Researcher: The target is a glyoxalase-like domain protein.

Target sequence: MDADAKDLNMTVLLMQHFALPIPPDGVEDARRFYGTLLGFKEIERPQEASGHAGCWFSSGSVNLHLLGSEPFAPVTVGHPGLVVDDLAALAKKLRAASVTVTDDTILFGHYRKKVHDPFGNMIELLEPVDGGHSL

Starting nanobody: EVQLVESGGGLVQTGGSLRLSCTASGSSISGRNLGWYRQVPGTQYELVAGIFIGGRTNYEDSVKGRFTISRDNAKNTLYLQMNSLKPEDTGMYYCAGFDFLLGKVSWGQGTQVTVSS

Modelled complex:
């Protein structure tokens, strides 16, 4: 792309974060699920965001914002797809922690399992099949 | 560590009810995600019903509307009310608790549920 055309060629660069609703009293359950079980690191929220219930998480370039909302309703259609390093081991840990783990078909070169957080938000967990690639 | 002891299993006819109890000692159940599991022979344990520390519950689809998980933190006891029992509900039922401080699960010894046709 030459310099003269770059102002006319706009594109999405990356996903800076994904947000999910939680009930205002759900922050500790979210810490247990996203922090302890899924292995995210909790990060400090900026002052502008800290006036409402919530918690923020990071794992490498993946950023999750959990936003207290009232009235609360889980996201029934939208969901993040998270690639994990050992899907079978994570699924075993989640099942032992009373989380329902459901298998799904292989898609986009990934094994897939579905889980729900304690509030009913769906999370898709993925692991590439050897030599798998994105569409 | 927590010790978990199940009770309330037995023989019951199709359509009947049982109430399972899981009494804990050694530490409190209130710091744990808790669950009732049944073992499918030759495979891993199947989660039947779970209750999170915050009190939210989840159920396997095949038991929804028939089973109810509950807990009494003051009595250190987890319950499973099992209604409208079917022969396919037959199995060894275990309670378990996941300890978030230790990152480990503790299991009970199991109680047998047998549903006759």

Modeller: All structures and binding outcomes here are computed predictions, not measurements.

Researcher: The backbone of binder Leu34 (CDR1, numbering each chain sequentially) hydrogen-bonds to target Ser98. True or false: Leu34Gln would cost some binding.

Modeller: True, predicted binding falls sharply, and the starting design remains the reference. No reliable complex emerges. Glutamine keeps the same backbone, so its polar side chain may instead disturb the nanobody's own packing.

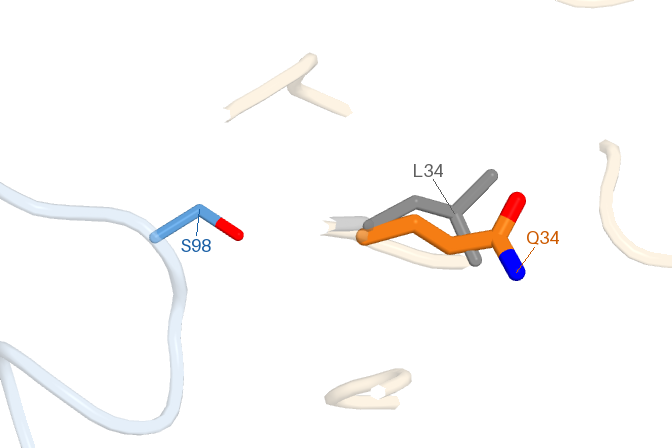
Leu34Gln overlaid on the reference pose near target Ser98, with the old side chain gray, the new one orange and the target blue. These views use one predicted model apiece and draw its polar contacts as dashes; some don't hold up in repeat predictions, and the text doesn't count them.

Researcher: In CDR2, Gly50 grazes target Ser98, and Phe52 rests against target Ser98, Val99 and Pro118. In CDR3, Phe98 contacts target Leu37, Ala96 and Ala97, and Phe100 contacts target Arg32, Thr36 and Leu37. With Gly50Gln/Phe52Asn/Phe98Tyr/Phe100Asn, would binding suffer?

Modeller: Yes, modelled binding suffers badly, with no dependable placement. Losing two aromatic rings probably removes important packing, though no mutation is isolated.

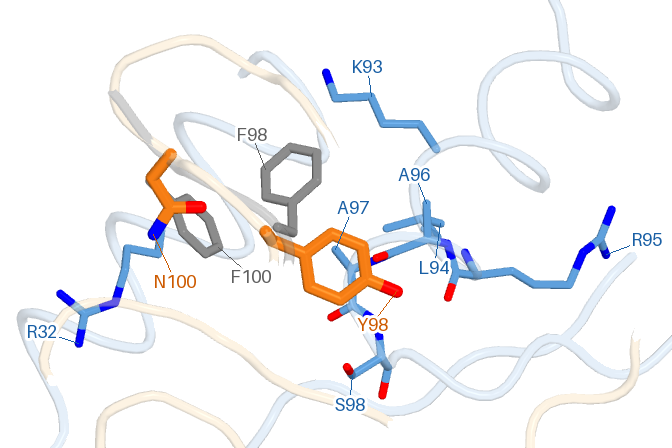
Phe98Tyr and Phe100Asn overlaid on the reference pose near target Arg32, Ala96 and Ala97.

Researcher: Assess whether Phe52His alone, replacing the ring against target Ser98, Val99 and Pro118, damages binding.

Modeller: It does, severely, in the prediction. The new contacts are uncertain, but smaller, more polar histidine likely suits the nonpolar valine and proline poorly.

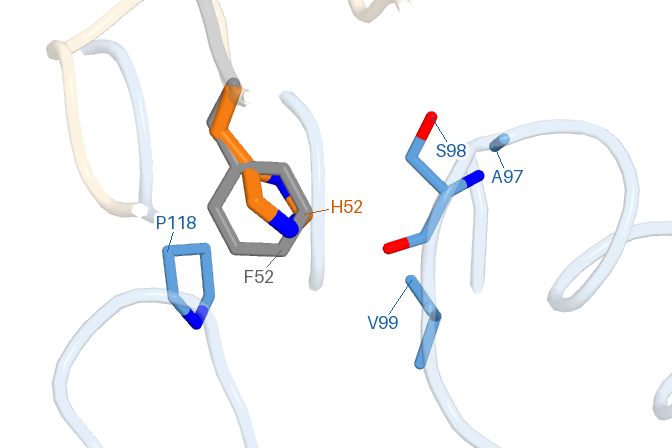
Phe52His overlaid on the reference pose near target Ser98, Val99 and Pro118.

Researcher: Asn33 in CDR1 hydrogen-bonds to target Ala97's backbone. In CDR2, Ile53 leans on target Arg32, while Arg56 forms a salt bridge with target Asp25 and touches target Phe119. Asn33His/Ile53Leu/Arg56Ile/Phe100Leu also replaces the ring on target Arg32, Thr36 and Leu37. Would dropping it mean missing a better binder?

Modeller: No, drop it; expected binding declines steeply, and the binder finds no clear position. Lost polar bonds or reduced aromatic packing could be responsible.

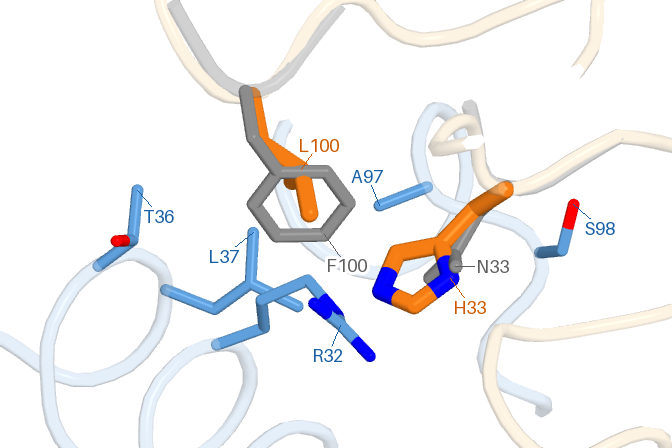
Phe100Leu and Asn33His overlaid on the reference pose near target Arg32, Leu37 and Ala97.

Researcher: Ile53Val shortens the side chain against target Arg32. Is this variant a poorer binder than the reference?

Modeller: No, it is predicted to bind better and becomes the reference. Valine still touches target Arg32. Binder Asn33 gains packing with target Ala97, and binder Phe98 with target Lys93, while binder Phe52 loses target Val99. Removing one carbon may let neighbouring loops settle more comfortably.

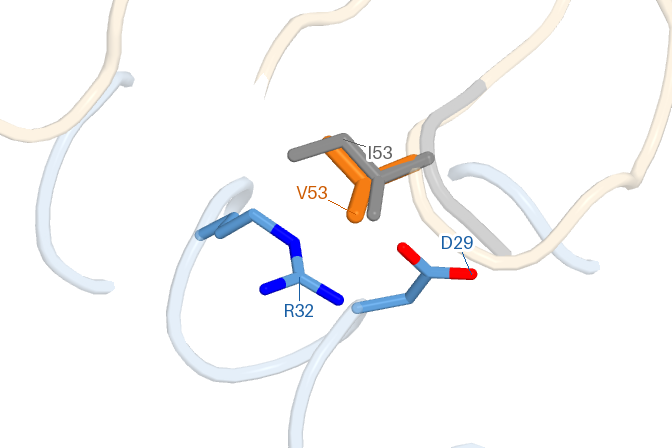
Ile53Val beside target Asp29 and Arg32.

Researcher: Binder Phe52 now rests on target Pro118. True or false: Phe52Tyr would cost some binding.

Modeller: True, the computed loss is large, leaving no trustworthy complex. Tyrosine adds only a hydroxyl, so together with histidine it suggests a snug site that disfavors polar atoms.

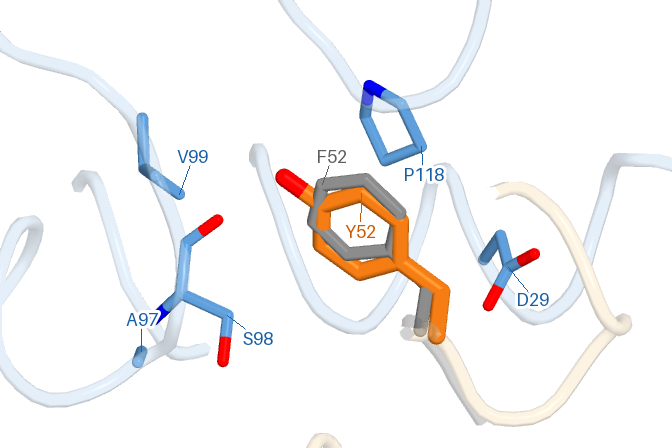
Phe52Tyr overlaid on the reference pose near target Asp29, Val99 and Pro118.

Researcher: Asn58 in CDR2 hydrogen-bonds to target Thr100 and the backbone of target Ser98. If Asn58Leu were made, would binding suffer?

Modeller: Yes, predicted binding suffers greatly, and the pose is unresolved. Leucine is similar in size but cannot make those bonds, probably leaving the target loop's polar groups unsatisfied.

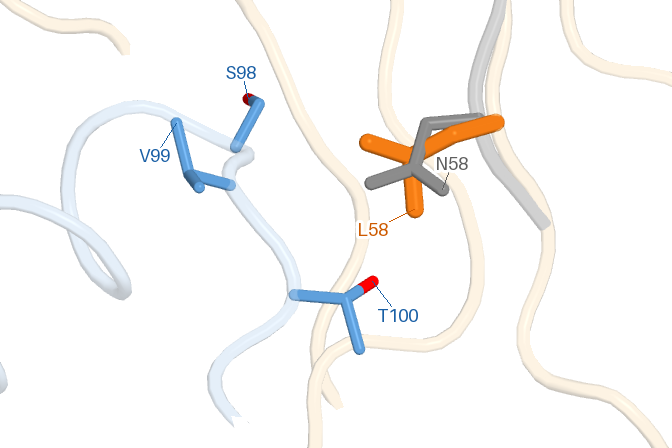
Asn58Leu overlaid on the reference pose near target Ser98, Val99 and Thr100.

Researcher: Assess whether Val53Gln, at the contact with target Arg32, damages binding.

Modeller: It does; modelled binding is far worse, with no reliable contacts to read. Given valine's advantage over isoleucine, this spot seems to prefer something compact and nonpolar, perhaps against the arginine's hydrocarbon stem.

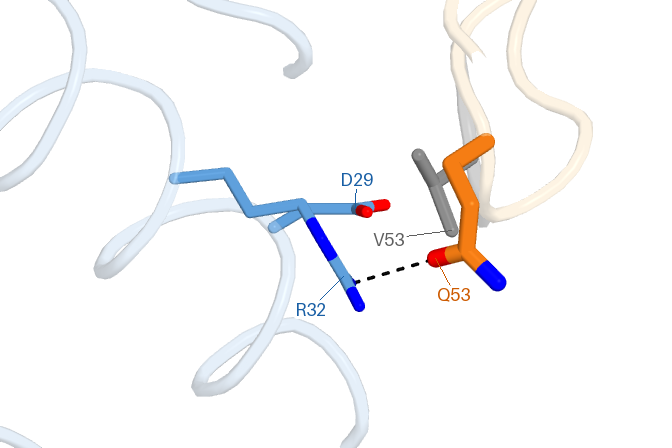
Val53Gln beside target Asp29 and Arg32.

Researcher: Binder Asn33 bonds to target Ala97, binder Val53 meets target Arg32, and binder Phe98 covers target Leu37, Lys93, Ala96 and Ala97. Val105 in CDR3 also touches target Ala96. Would dropping Asn33Gln/Val53Ile/Phe98Thr/Val105Ala mean missing a better binder?

Modeller: No, computed binding declines heavily, without a convincing pose. The variant restores the less favorable isoleucine, and shrinking two CDR3 side chains likely uncovers the target's helical patch.

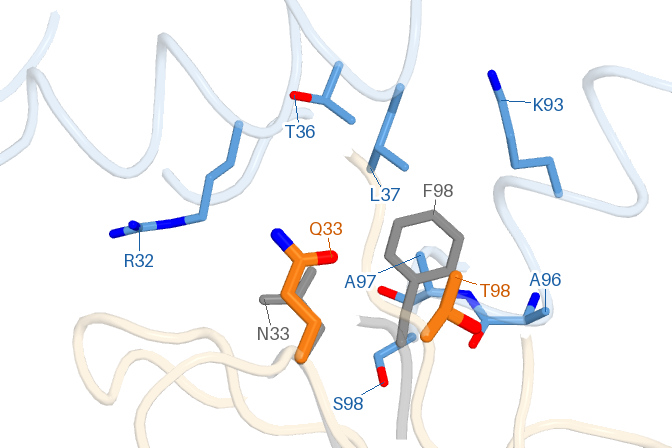
Phe98Thr and Asn33Gln overlaid on the reference pose near target Leu37, Lys93 and Ala97.

Researcher: Val105Arg changes only that contact with target Ala96. Is this variant a poorer binder than the reference?

Modeller: Yes, it is predicted to be much poorer, and its placement is uncertain. A long, charged side chain probably fits badly against the small nonpolar alanine.

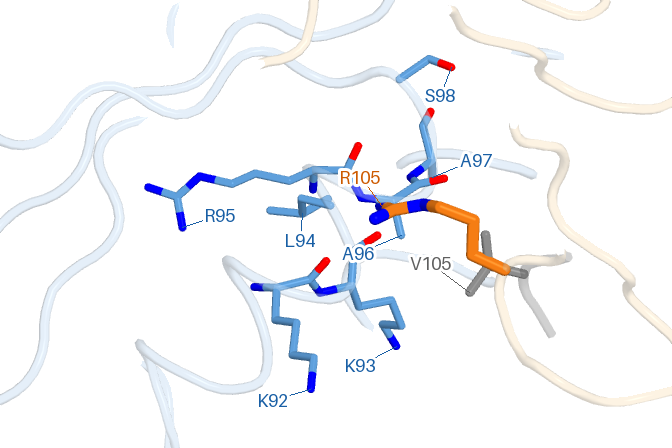
Val105Arg overlaid on the reference pose near target Lys93, Arg95 and Ala96.

Researcher: Asn33Met/Phe52His/Asn58Glu/Phe98Trp replaces the asparagines bonding to target Ala97, Ser98 and Thr100, plus the rings on target Pro118 and around target Leu37. True or false: it would cost some binding.

Modeller: True, expected binding drops a long way, and no clear complex forms. Phe52His is already unfavorable alone in the starting design, so this says little about the other mutations individually.

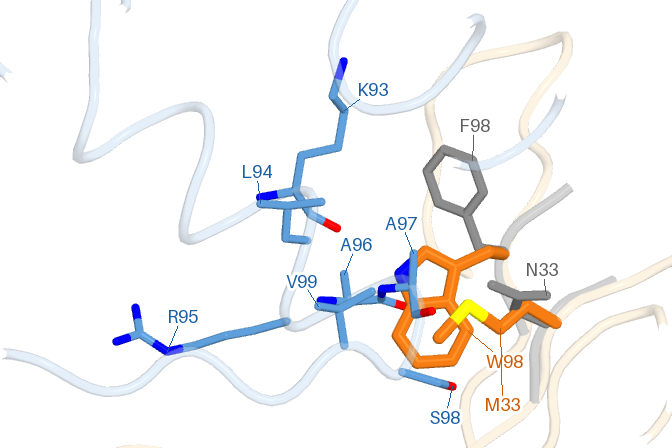
Phe98Trp and Asn33Met overlaid on the reference pose near target Ala96, Ala97 and Ser98.

Researcher: Phe98Tyr alone adds a hydroxyl to the ring on target Leu37, Lys93, Ala96 and Ala97. Would binding suffer?

Modeller: Yes, severely, according to the prediction. No pose is dependable, but the hydroxyl may crowd this largely nonpolar patch or become buried without a partner.

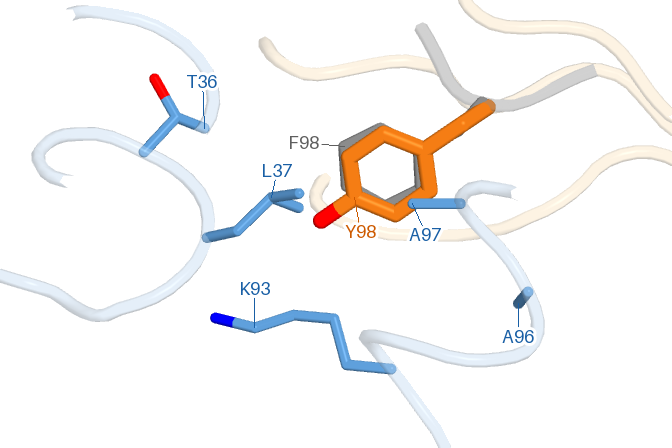
Phe98Tyr overlaid on the reference pose near target Leu37, Lys93, Ala96 and Ala97.

Researcher: The backbone of Gly54 in CDR2 hydrogen-bonds to target Asp29. The binder's own Arg32 (CDR1), Leu101 and Gly103 (both CDR3) make no lasting target contact. Assess whether Arg32Tyr/Gly54Asn/Leu101Lys/Gly103Gln damages binding.

Modeller: It doesn't; predicted binding improves, and all four mutations join the reference. Binder Asn54 lies against target Asp29 and hydrogen-bonds to target Pro118's backbone, and binder Gln103 reaches target Thr36. The new tyrosine and lysine make no persistent contact.

Elsewhere, framework Tyr37 gains a hydrogen bond to target Ser98, framework Leu47 meets target Arg95, and binder Phe52 meets target Phe33, while the packing gained with Val53 disappears. Replacing the glycines plausibly extends the interface, but the credit belongs to the set.

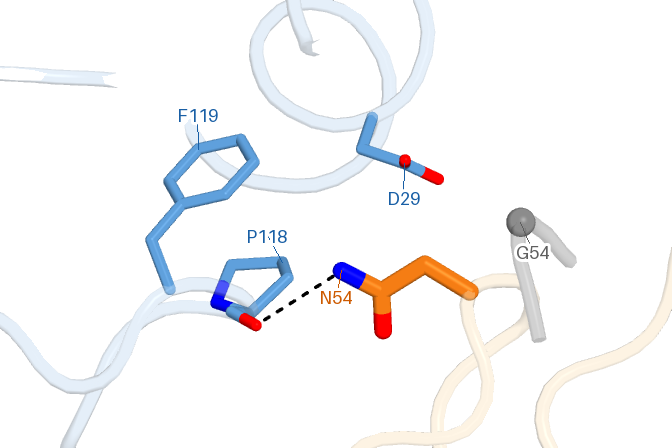
Gly54Asn beside target Asp29, Pro118 and Phe119.

Researcher: Binder Leu34's backbone bonds to target Ser98, which Ile51 in CDR2 just brushes. Binder Phe98 and Phe100 together cover target Arg32, Thr36, Leu37 and Ala97. Would dropping Leu34Tyr/Ile51Val/Phe98Met/Phe100His mean missing a better binder?

Modeller: No, modelled binding is far weaker, with no settled arrangement. Replacing both phenylalanines may undo the packing on the helices, though the other mutations could also disturb the fold.

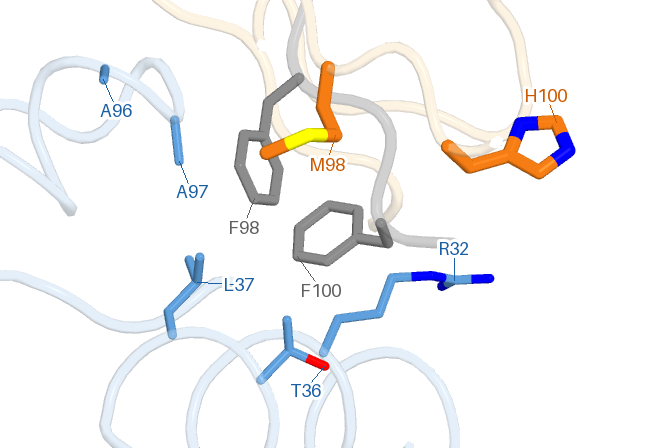
Phe98Met and Phe100His overlaid on the reference pose near target Arg32, Thr36, Leu37 and Ala97.

Researcher: Asn54Ser shortens the residue that touches target Asp29 and bonds to target Pro118's backbone. Is this variant a poorer binder than the reference?

Modeller: Yes, it is predicted to be poorer, so asparagine stays. Serine hydrogen-bonds to target Asp29 but loses the bond to target Pro118. Binder Tyr37 loses a bond to target Ser98, and binder Leu47 leaves target Arg95 and Thr100. Binder Arg56 gains a salt bridge to target Asp29 and binder Phe52 touches target Ser98, apparently without compensating. Asparagine's longer reach likely matters.

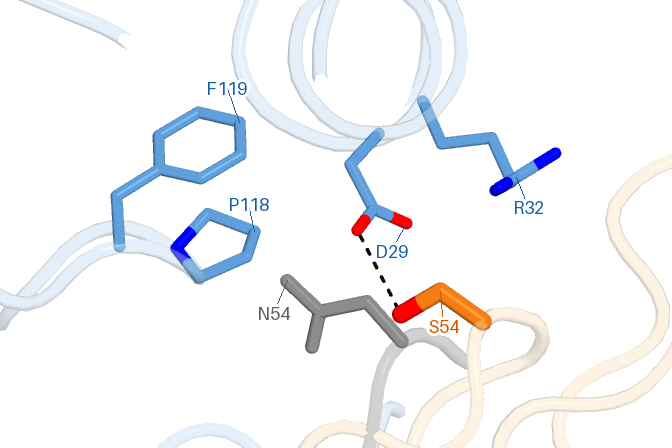
Asn54Ser beside target Asp29, Arg32, Pro118 and Phe119.

Researcher: Thr57 in CDR2 has no sustained target contact. True or false: Thr57Gly would cost some binding.

Modeller: False; it gains predicted binding and becomes the reference. Glycine makes no lasting contact either, and binder Tyr37 loses its bond to target Ser98's backbone, so the contacts don't explain the gain.

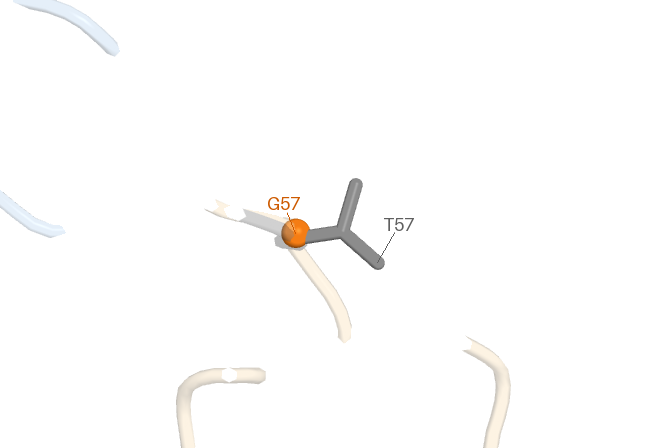
Thr57Gly, with no target residue close enough to be drawn.

Researcher: Which design is best overall?

Modeller: The one carrying Arg32Tyr/Ile53Val/Gly54Asn/Thr57Gly/Leu101Lys/Gly103Gln. Its interface is confidently modelled, and it is predicted to bind far better than the start.

Final sequence: EVQLVESGGGLVQTGGSLRLSCTASGSSISGYNLGWYRQVPGTQYELVAGIFVNGRGNYEDSVKGRFTISRDNAKNTLYLQMNSLKPEDTGMYYCAGFDFKLQKVSWGQGTQVTVSS

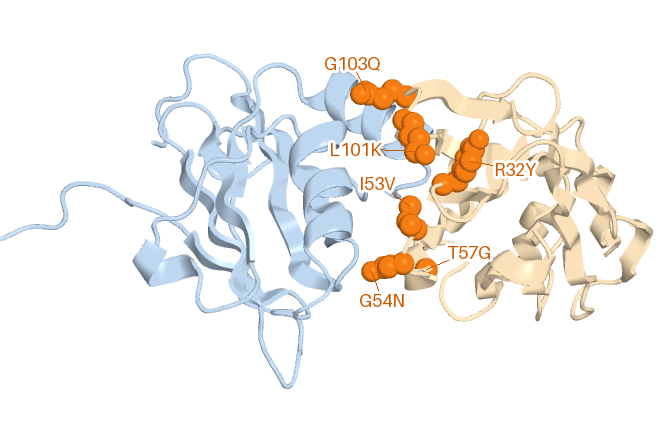
The final complex, with the target pale blue, the binder pale orange and side chains that differ from the start as orange spheres.

Researcher: What does this target want from a binder?

Modeller: The predictions favor nonpolar rings on its hydrophobic patches: binder Phe52 against target Phe33, Val99 and Pro118, and binder Phe98 against target Leu37 and Ala97. Binder Phe100 covers target Arg32, Thr36 and Leu37, though it is never mutated alone. Compact valines suit binder positions 53 and 105.

Around that packing, they favor hydrogen bonds to the target's backbone: binder Asn54 to target Pro118, and binder Asn58 to target Thr100. Binder Asn33 and Tyr37 bond similarly to target Ala97 and Arg95, though neither is tested alone. Glycine is preferred to threonine at binder position 57, for unclear reasons.

On the binder, the predictions argue against histidine or tyrosine at 52, tyrosine at 98, long polar or charged side chains at 34, 53 and 105, and trading the asparagines for serine at 54 or leucine at 58.